Biochemist: A phenylalanine on a strand of the target lies amid the site, near a hydrophobic stretch of helix. The target is a DUF2007 domain-containing protein from Virgibacillus, and the binder is a nanobody, numbered sequentially rather than by an antibody scheme.

Target: MEKVKKMDAYYRTESNAESAKAKLETLKVEKVLVERVPDSSRNGLMEVIKNMFTDDTKDHHHDPQILHVEVADEDFAEANKIVQESEGFISKE

Starting nanobody: QVQLQESGGGLVQPGGSLRLSCAASGSVFSIIAMGWYRQPPGKQREWVATIDKGGKTDYADSVKGRFAISRDNAKNTVYLQMNDLKPEDTAVYYCNAVQPFIISWGQGTQVTVSS

Co-folded model of the target and the binder:
């Protein structure tokens, strides 16, 4: 009788989101889904997140992603840590 | 941990104006941007406007020229001045704040534009 907790996190790149997904899949997860941010994504949120790290020397390579997580309550603290350490922006609702 | 409190929503006639407020409290020092989003009935949440720490503003095409975002740094409060309101502006309006690795959202304030 495990209760699940949900979180969404925003990532600047698919690569970072997929890396976090792989780590999360070592936990008791009901769902770990990486989804591209829709193209109504002149959304200011993703522009702010992208610009936070624009002192890069490279071309534009951002492909913003949303990571949807549903994880057993007992693993939620570890899931939160994984997302934060992978530079995911946790959405607090 | 930032808390956001929206206010100023209500019922307004087409062509009217309304000003929303969003007061931030708590760990506000690290906020790098604040913004407004809206969720029209039966639709997904969509971006409206953003103001960053340096005061740079940006707007969704659908509201440019009608809406203005501003900030009062002394009060840690962001405003959305909405002019020339149209029925399609009807939505729950949400404020957010972006900090390194966390996005905080308010609970929303209803704006209804109806004749």
């Amino acid at each position: 009788m495990e209760k699940v907790k949900k979180m969404d996190a925003y990532y600047r790149t698919e690569s970072n989101a997929e890396s976090a997904k792989a780590k999360l899949e070592t936990l008791k997860v009901e769902k770990v889904l990486v989804e591209r941010v829709p193209d109504s994504s002149r959304n200011g949120l993703m522009e702010v997140i992208k610009n936070m790290f624009t002192d890069d020397t490279k071309d534009h390579h951002h492909d913003p992603q949303i990571l949807h997580v549903e994880v057993a309550d007992e693993d939620f603290a570890e899931a939160n840590k994984i997302v934060q350490e992978s530079e995911g922006f946790i959405s607090k609702e | 941990q930032v808390q956001l409190q929206e206010s100023g929503g209500g019922l307004v006639q087409p062509g009217g104006s309304l000003r929303l407020s969003c007061a931030a409290s708590g760990s506000v020092f690290s906020i790098i941007a604040m913004g407004w989003y809206r969720q029209p009935p039966g639709k997904q949440r969509e971006w409206v406007a953003t103001i960053d720490k340096g005061g740079k503003t940006d707007y969704a095409d659908s509201v440019k020229g009608r809406f203005a975002i501003s900030r009062d740094n002394a009060k840690n409060t962001v405003y959305l001045q909405m002019n020339d309101l149209k029925p399609e502006d009807t939505a729950v309006y949400y404020c957010n704040a972006v900090q390194p690795f966390i996005i905080s959202w308010g609970q929303g304030t209803q704006v209804t534009v109806s004749s």

How do they meet?

Structural biologist: Every structure and outcome here is computed, and none is measured at the bench. That phenylalanine, target Phe89, touches Val98, Phe101 and Ile103 of the binder's CDR3 loop. Binder residues 101, 103 and 105 pair through backbone hydrogen bonds with the target strand at Ile90 and Lys92. On the target helix, Val48 and Met52 meet CDR1, while Leu45 meets the binder's framework Tyr37. Each variant is compared with the template, the best design so far.

Biochemist: What does F101H do in CDR3?

Structural biologist: It ranks about the same, so the template stays. Binder Phe101 rests against target Phe53, Glu87 and Phe89. Histidine gives up that packing, keeps the backbone bond to target Ile90 and adds a hydrogen bond to the backbone of Gly88. Binder Ile32 also loses target Val48. The polar gain may offset the lost packing.

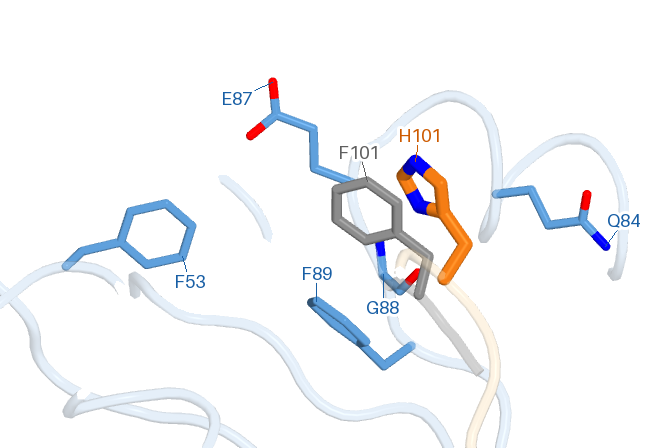
F101H near target Phe53, Gly88 and Phe89, with the old side chain gray, the new one orange and target residues blue. Here and below, any dashes link polar atoms that lie close in one sampled model; a bond that most other predictions lack is treated as absent in the text.

Biochemist: And I32Y, in CDR1?

Structural biologist: This variant ranks better and becomes the template. Like isoleucine, tyrosine lies against target Val48 and Met52, but it also hydrogen bonds to the backbone of Asn51. Its ring probably preserves the hydrophobic cover while carrying a hydroxyl farther along the helix.

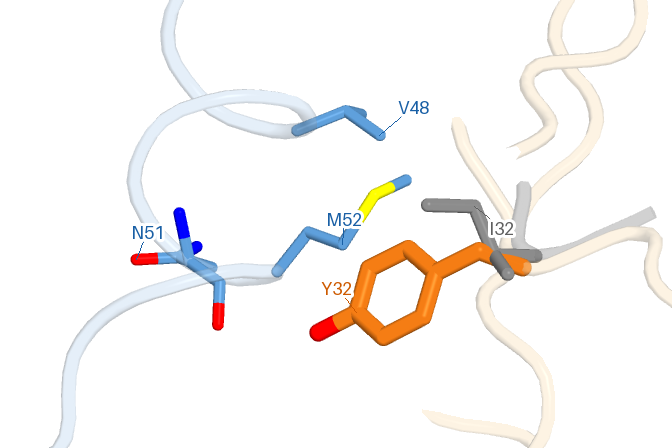
I32Y beside target Val48, Asn51 and Met52.

Biochemist: What about P100L in CDR3?

Structural biologist: It outperforms the template in silico and is carried forward. Proline only grazes target Met52 and Phe89, whereas leucine settles against Met52. A longer hydrophobic side chain seems to suit that methionine, even though binder Phe101 loses contact with target Phe53.

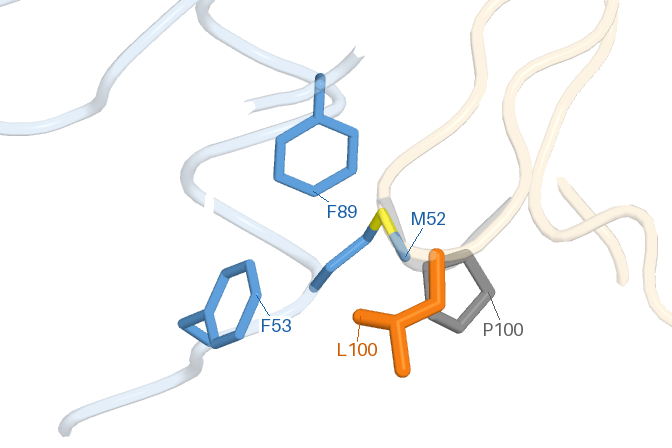
P100L with target Met52, Phe53 and Phe89.

Biochemist: How does F101H fare on this template?

Structural biologist: The ranking is essentially unchanged, and Phe101 stays. Phenylalanine here contacts target Glu87, Gly88 and Phe89. Histidine leans on Gln84 and Glu87 and bonds to the Gly88 backbone, with the Ile90 pairing intact. It looks like another even trade.

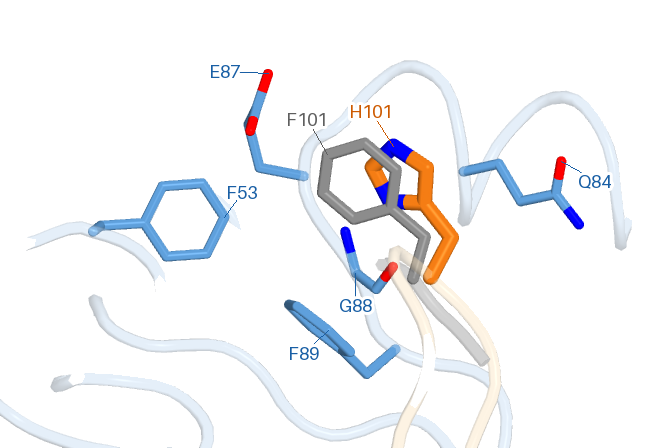
F101H among target Gln84, Glu87, Gly88 and Phe89.

Biochemist: Farther along CDR3, what comes of I103F?

Structural biologist: It ranks far worse. Binder Ile103 nestles among target Tyr10, Leu45 and Phe89 while its backbone bonds to Ile90 and Lys92. With phenylalanine, the nanobody cannot be placed reliably. I infer that the ring fits poorly in this hydrophobic niche between helix and strands.

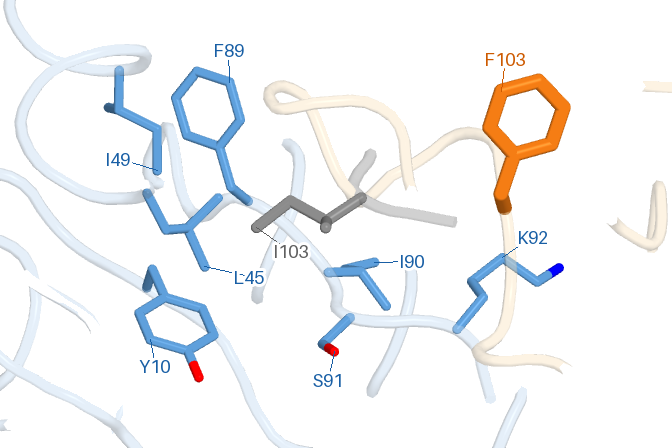
I103F overlaid on the template's pose, with target Tyr10, Leu45 and Phe89.

Biochemist: And F101T?

Structural biologist: By the model, it is far less likely to bind. Threonine merely brushes target Gly88, Phe89 and Ile90, losing both the ring's packing and the backbone bond to Ile90. Target Met52 also shifts from binder Leu100 to Val98. A short, branched side chain may be unable to seat this part of the loop.

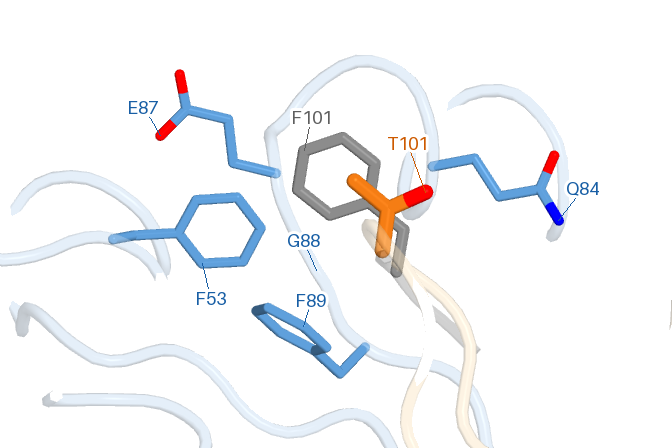
F101T near target Glu87, Gly88 and Phe89.

Biochemist: What happens with S104G, at the end of CDR3?

Structural biologist: It underperforms heavily in silico. Serine makes only glancing contact with target Lys92, yet the glycine variant has no dependable docking arrangement. The contacts don't explain so large a drop, though glycine might loosen the backbone between binder Ile103 and Trp105, which both pair with the target strand.

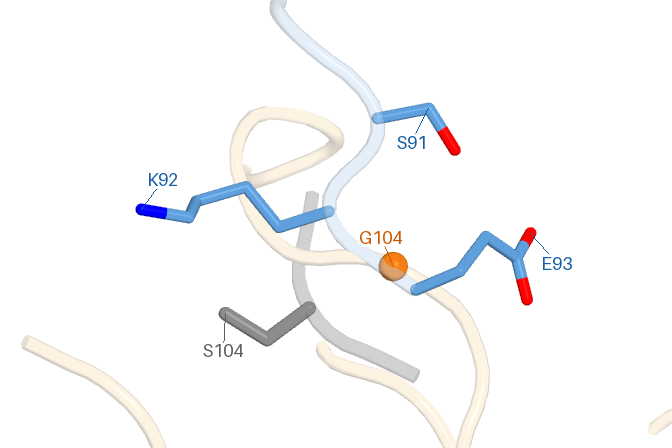
S104G overlaid on the template's pose, beside target Ser91, Lys92 and Glu93.

Biochemist: Back in CDR1, how about A33L?

Structural biologist: That ranks far worse. The methyl group of binder Ala33 sits against target Val48, and with leucine the predicted complex becomes uncertain. The helix may approach too closely to leave room for a larger side chain.

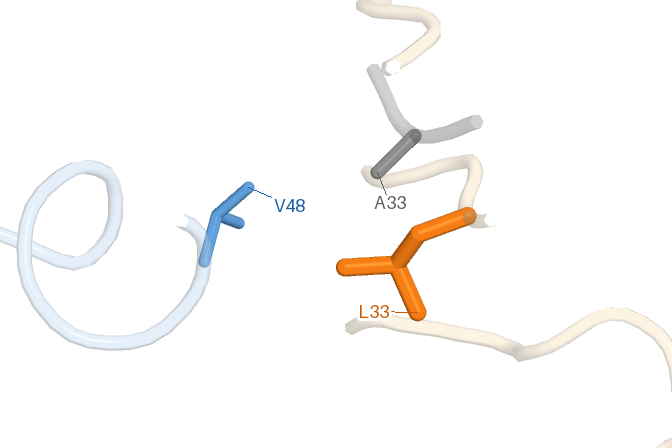
A33L next to target Val48.

Biochemist: What does F101I give?

Structural biologist: A variant much less likely to bind, by the model. Phenylalanine lies against target Glu87, Gly88 and Phe89, while isoleucine yields no trustworthy pose. Hydrophobicity alone seems insufficient. Histidine is tolerated where threonine and isoleucine are not, suggesting a preference for a flat ring or against branching near the backbone.

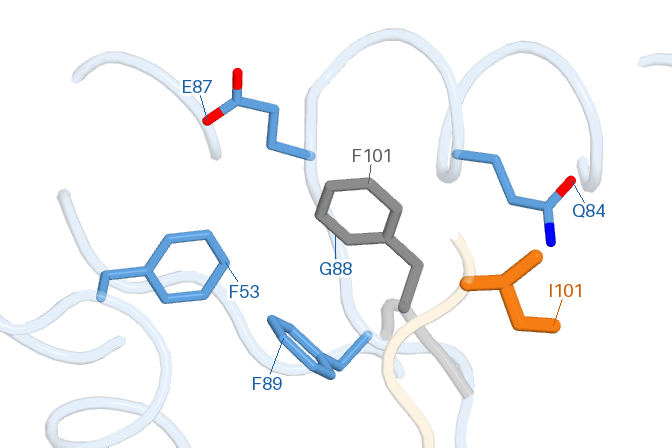
I in place of F at position 101 (F101I), overlaid on the template's pose near target Glu87, Gly88 and Phe89.

Biochemist: And S104N?

Structural biologist: It ranks better, joining I32Y and P100L in the template. Asparagine rests against target Lys92, which serine hardly reaches, and binder Trp105 gains a hydrogen bond to target Glu93. The longer polar side chain plausibly suits this charged end of the site and helps position its neighbor.

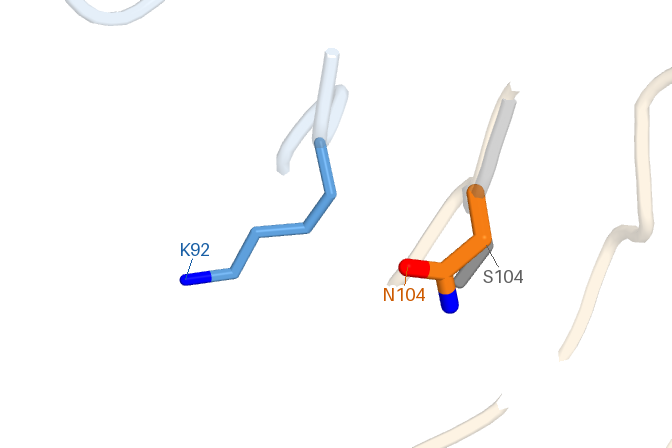
S104N alongside target Lys92.

Biochemist: With binder Asn104 in place, what does F101H do?

Structural biologist: Here it underperforms in silico and is dropped. Phenylalanine touches target Glu87 and Phe89. Histidine exchanges Phe89 for Gln84, bonds to the Gly88 backbone and retains the Ile90 pairing. These are the histidine contacts that previously gave a tie, so they don't account for the different result.

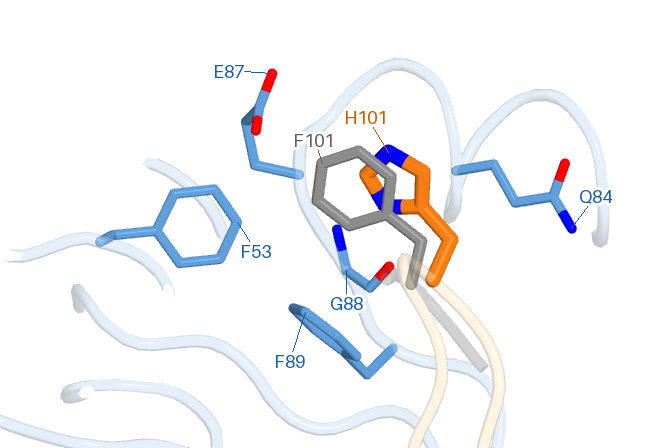
F101H with target Gln84, Glu87, Gly88 and Phe89.

Biochemist: How does the combination Y59D/F101D/I102L/I103L fare?

Structural biologist: It ranks far worse, with no reliable placement. In the template, binder Tyr59 in CDR2 has no consistent target contact, Phe101 meets target Glu87 and Phe89, Ile102 meets target Lys92, and Ile103 fills its niche. Aspartate near target Glu87 could be repelled, but no single substitution can be blamed.

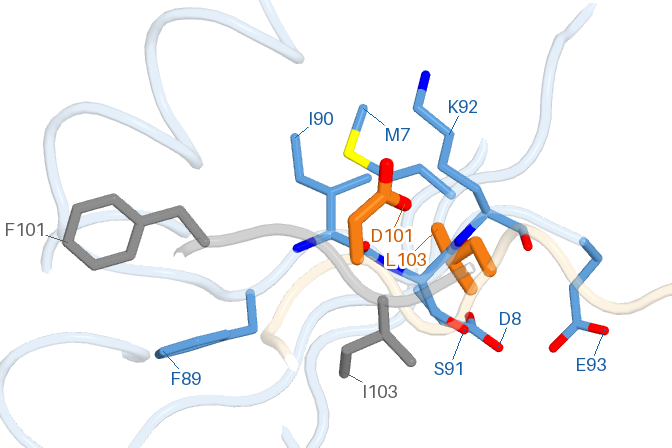
F101D/I103L overlaid on the template's pose, with target Phe89, Ile90 and Lys92.

Biochemist: What about I103M alone?

Structural biologist: The model makes it far less likely to bind. Isoleucine's fit against target Tyr10, Leu45 and Phe89 gives way to an unresolved complex. Methionine is hydrophobic and similar in volume, but unbranched and flexible, so shape seems to matter here as well as size.

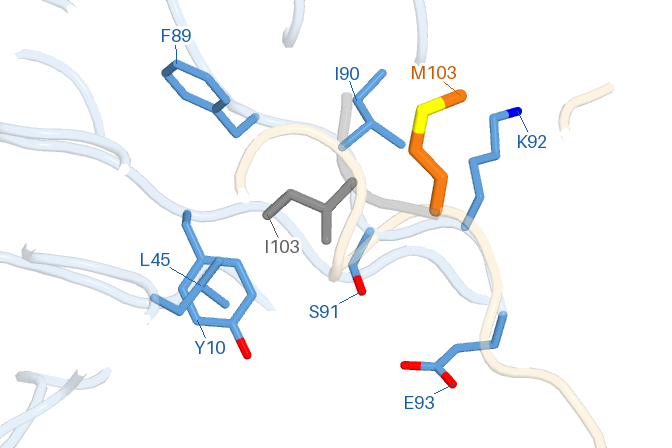
I103M overlaid on the template's pose, among target Tyr10, Leu45 and Phe89.

Biochemist: And N96H/V98F/L100A/I103L, all in CDR3?

Structural biologist: Together they underperform severely in silico, leaving no credible pose. Beforehand, binder Asn96 skims target Leu45, Val98 contacts target Val48 and Phe89, and Leu100 covers target Met52 and Phe53. Added bulk at 96 and 98, lost reach at 100 or altered branching in the Ile103 niche could each contribute.

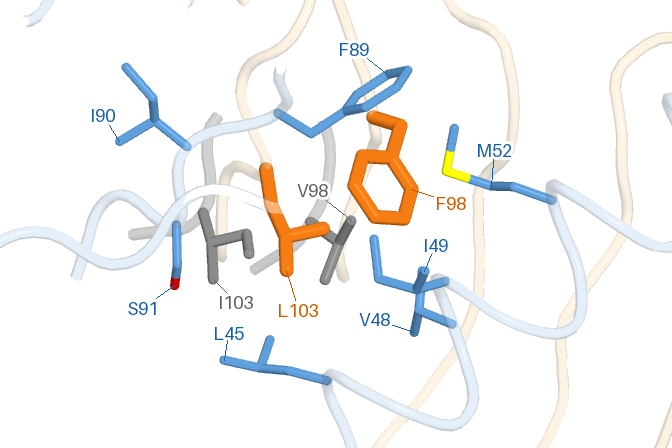
V98F/I103L near target Leu45, Val48, Met52 and Phe89.

Biochemist: What is the effect of Y32V?

Structural biologist: It ranks far worse. Binder Tyr32 spans target Val48 and Met52 and bonds to the Asn51 backbone. Valine is shorter and has no hydroxyl, which may be the cost, although its complex is too uncertain to read contacts from.

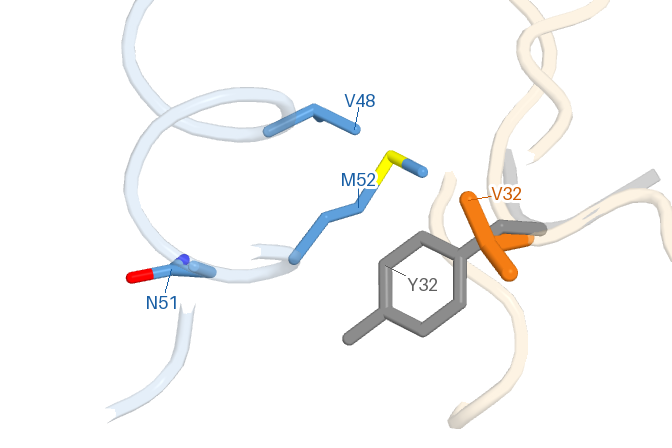
Y32V beside target Val48, Asn51 and Met52.

Biochemist: And Y32I, restoring the starting residue?

Structural biologist: It is also much less likely to bind, by the model, and finds no convincing orientation. Isoleucine cannot supply tyrosine's hydrogen bond to target Asn51. Yet the starting nanobody docks with Ile32, so the intervening substitutions may have made the design more dependent on tyrosine.

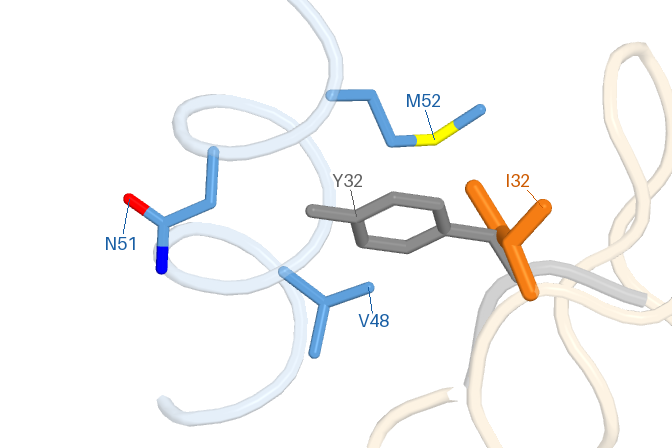
Y32I overlaid on the template's pose, with target Val48, Asn51 and Met52.

Biochemist: What comes of F29S/T57I/F101H/I102F?

Structural biologist: This variant outperforms the template in silico and replaces it. Binder positions 29 in CDR1 and 57 in CDR2 have no persistent target contact before or after. His101 trades phenylalanine's packing on target Glu87 and Phe89 for contact with Gln84 and a hydrogen bond to its backbone, keeping the Ile90 pairing. Binder Phe102 spreads across target Gln84, Ile90 and Lys92, where isoleucine meets only Lys92. Meanwhile, binder Val98 loses target Phe89, and binder Leu100 loses target Met52. The broader ring at 102 may complement the histidine, but the credit belongs to the set.

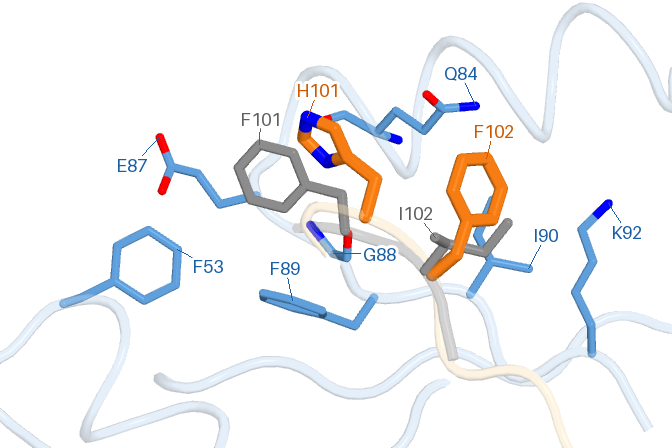
F101H/I102F with target Gln84, Phe89, Ile90 and Lys92.

Biochemist: How does I103E fare?

Structural biologist: It ranks far worse and is discarded. Isoleucine still sits among target Tyr10, Leu45 and Phe89, whereas glutamate leaves the docking undetermined. Burying a charge there is probably costly, and glutamate also lacks isoleucine's compact, branched shape.

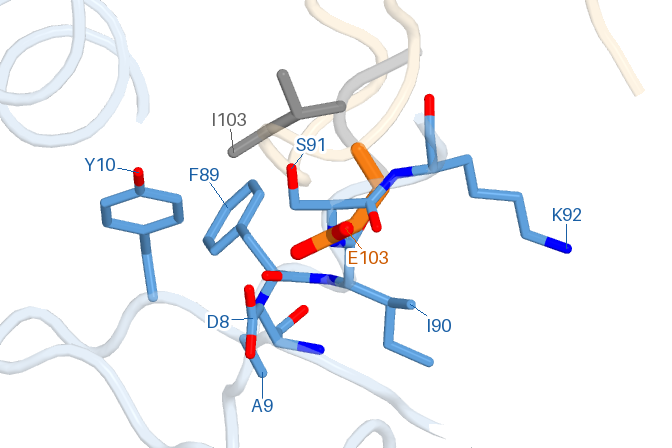
I103E overlaid on the template's pose, near target Tyr10, Phe89 and Ile90.

Biochemist: Which design is best overall?

Structural biologist: The one carrying F29S/I32Y/T57I/P100L/F101H/I102F/S104N. It ranks far better than the starting nanobody, and its interface is predicted with confidence.

Its sequence: QVQLQESGGGLVQPGGSLRLSCAASGSVSSIYAMGWYRQPPGKQREWVATIDKGGKIDYADSVKGRFAISRDNAKNTVYLQMNDLKPEDTAVYYCNAVQLHFINWGQGTQVTVSS

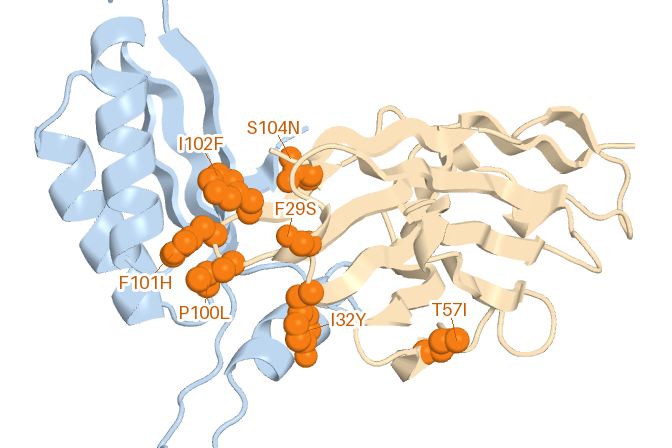
The whole final complex, with the target pale blue, the binder pale orange and side chains that differ from the start as orange spheres.

Biochemist: So what does this target want from a binder?

Structural biologist: The predictions favor a backbone that pairs with the target strand at Ile90 and Lys92, with binder Ile103 tucked against target Tyr10, Leu45 and Phe89. At binder position 101 they favor a ring, either phenylalanine or histidine, though histidine comes out ahead only in the combination that includes Phe102. Asparagine is preferred at 104, against target Lys92.

Along the target helix, they favor binder Tyr32 over target Val48 and Met52, with a small alanine at 33. Leucine beats proline at 100. However, the final interface no longer shows that leucine packing on target Met52, or the tyrosine bonding to target Asn51, so neither contact should be taken as essential.

The rest of the modelled interface is untested by substitution. Binder Tyr37 holds target Leu45, binder Trp47 covers target Asn43 and Gly44, and binder Thr50 touches target Val48. Binder Trp105 hydrogen bonds to target Ser91 and Glu93, and that glutamate forms a salt bridge with binder Arg45.

In the binder, the predictions argue against phenylalanine, methionine or glutamate at 103, threonine or isoleucine at 101, glycine at 104, leucine at 33, and valine or isoleucine at 32. At this site, they appear to reward a close match in shape more than hydrophobicity alone.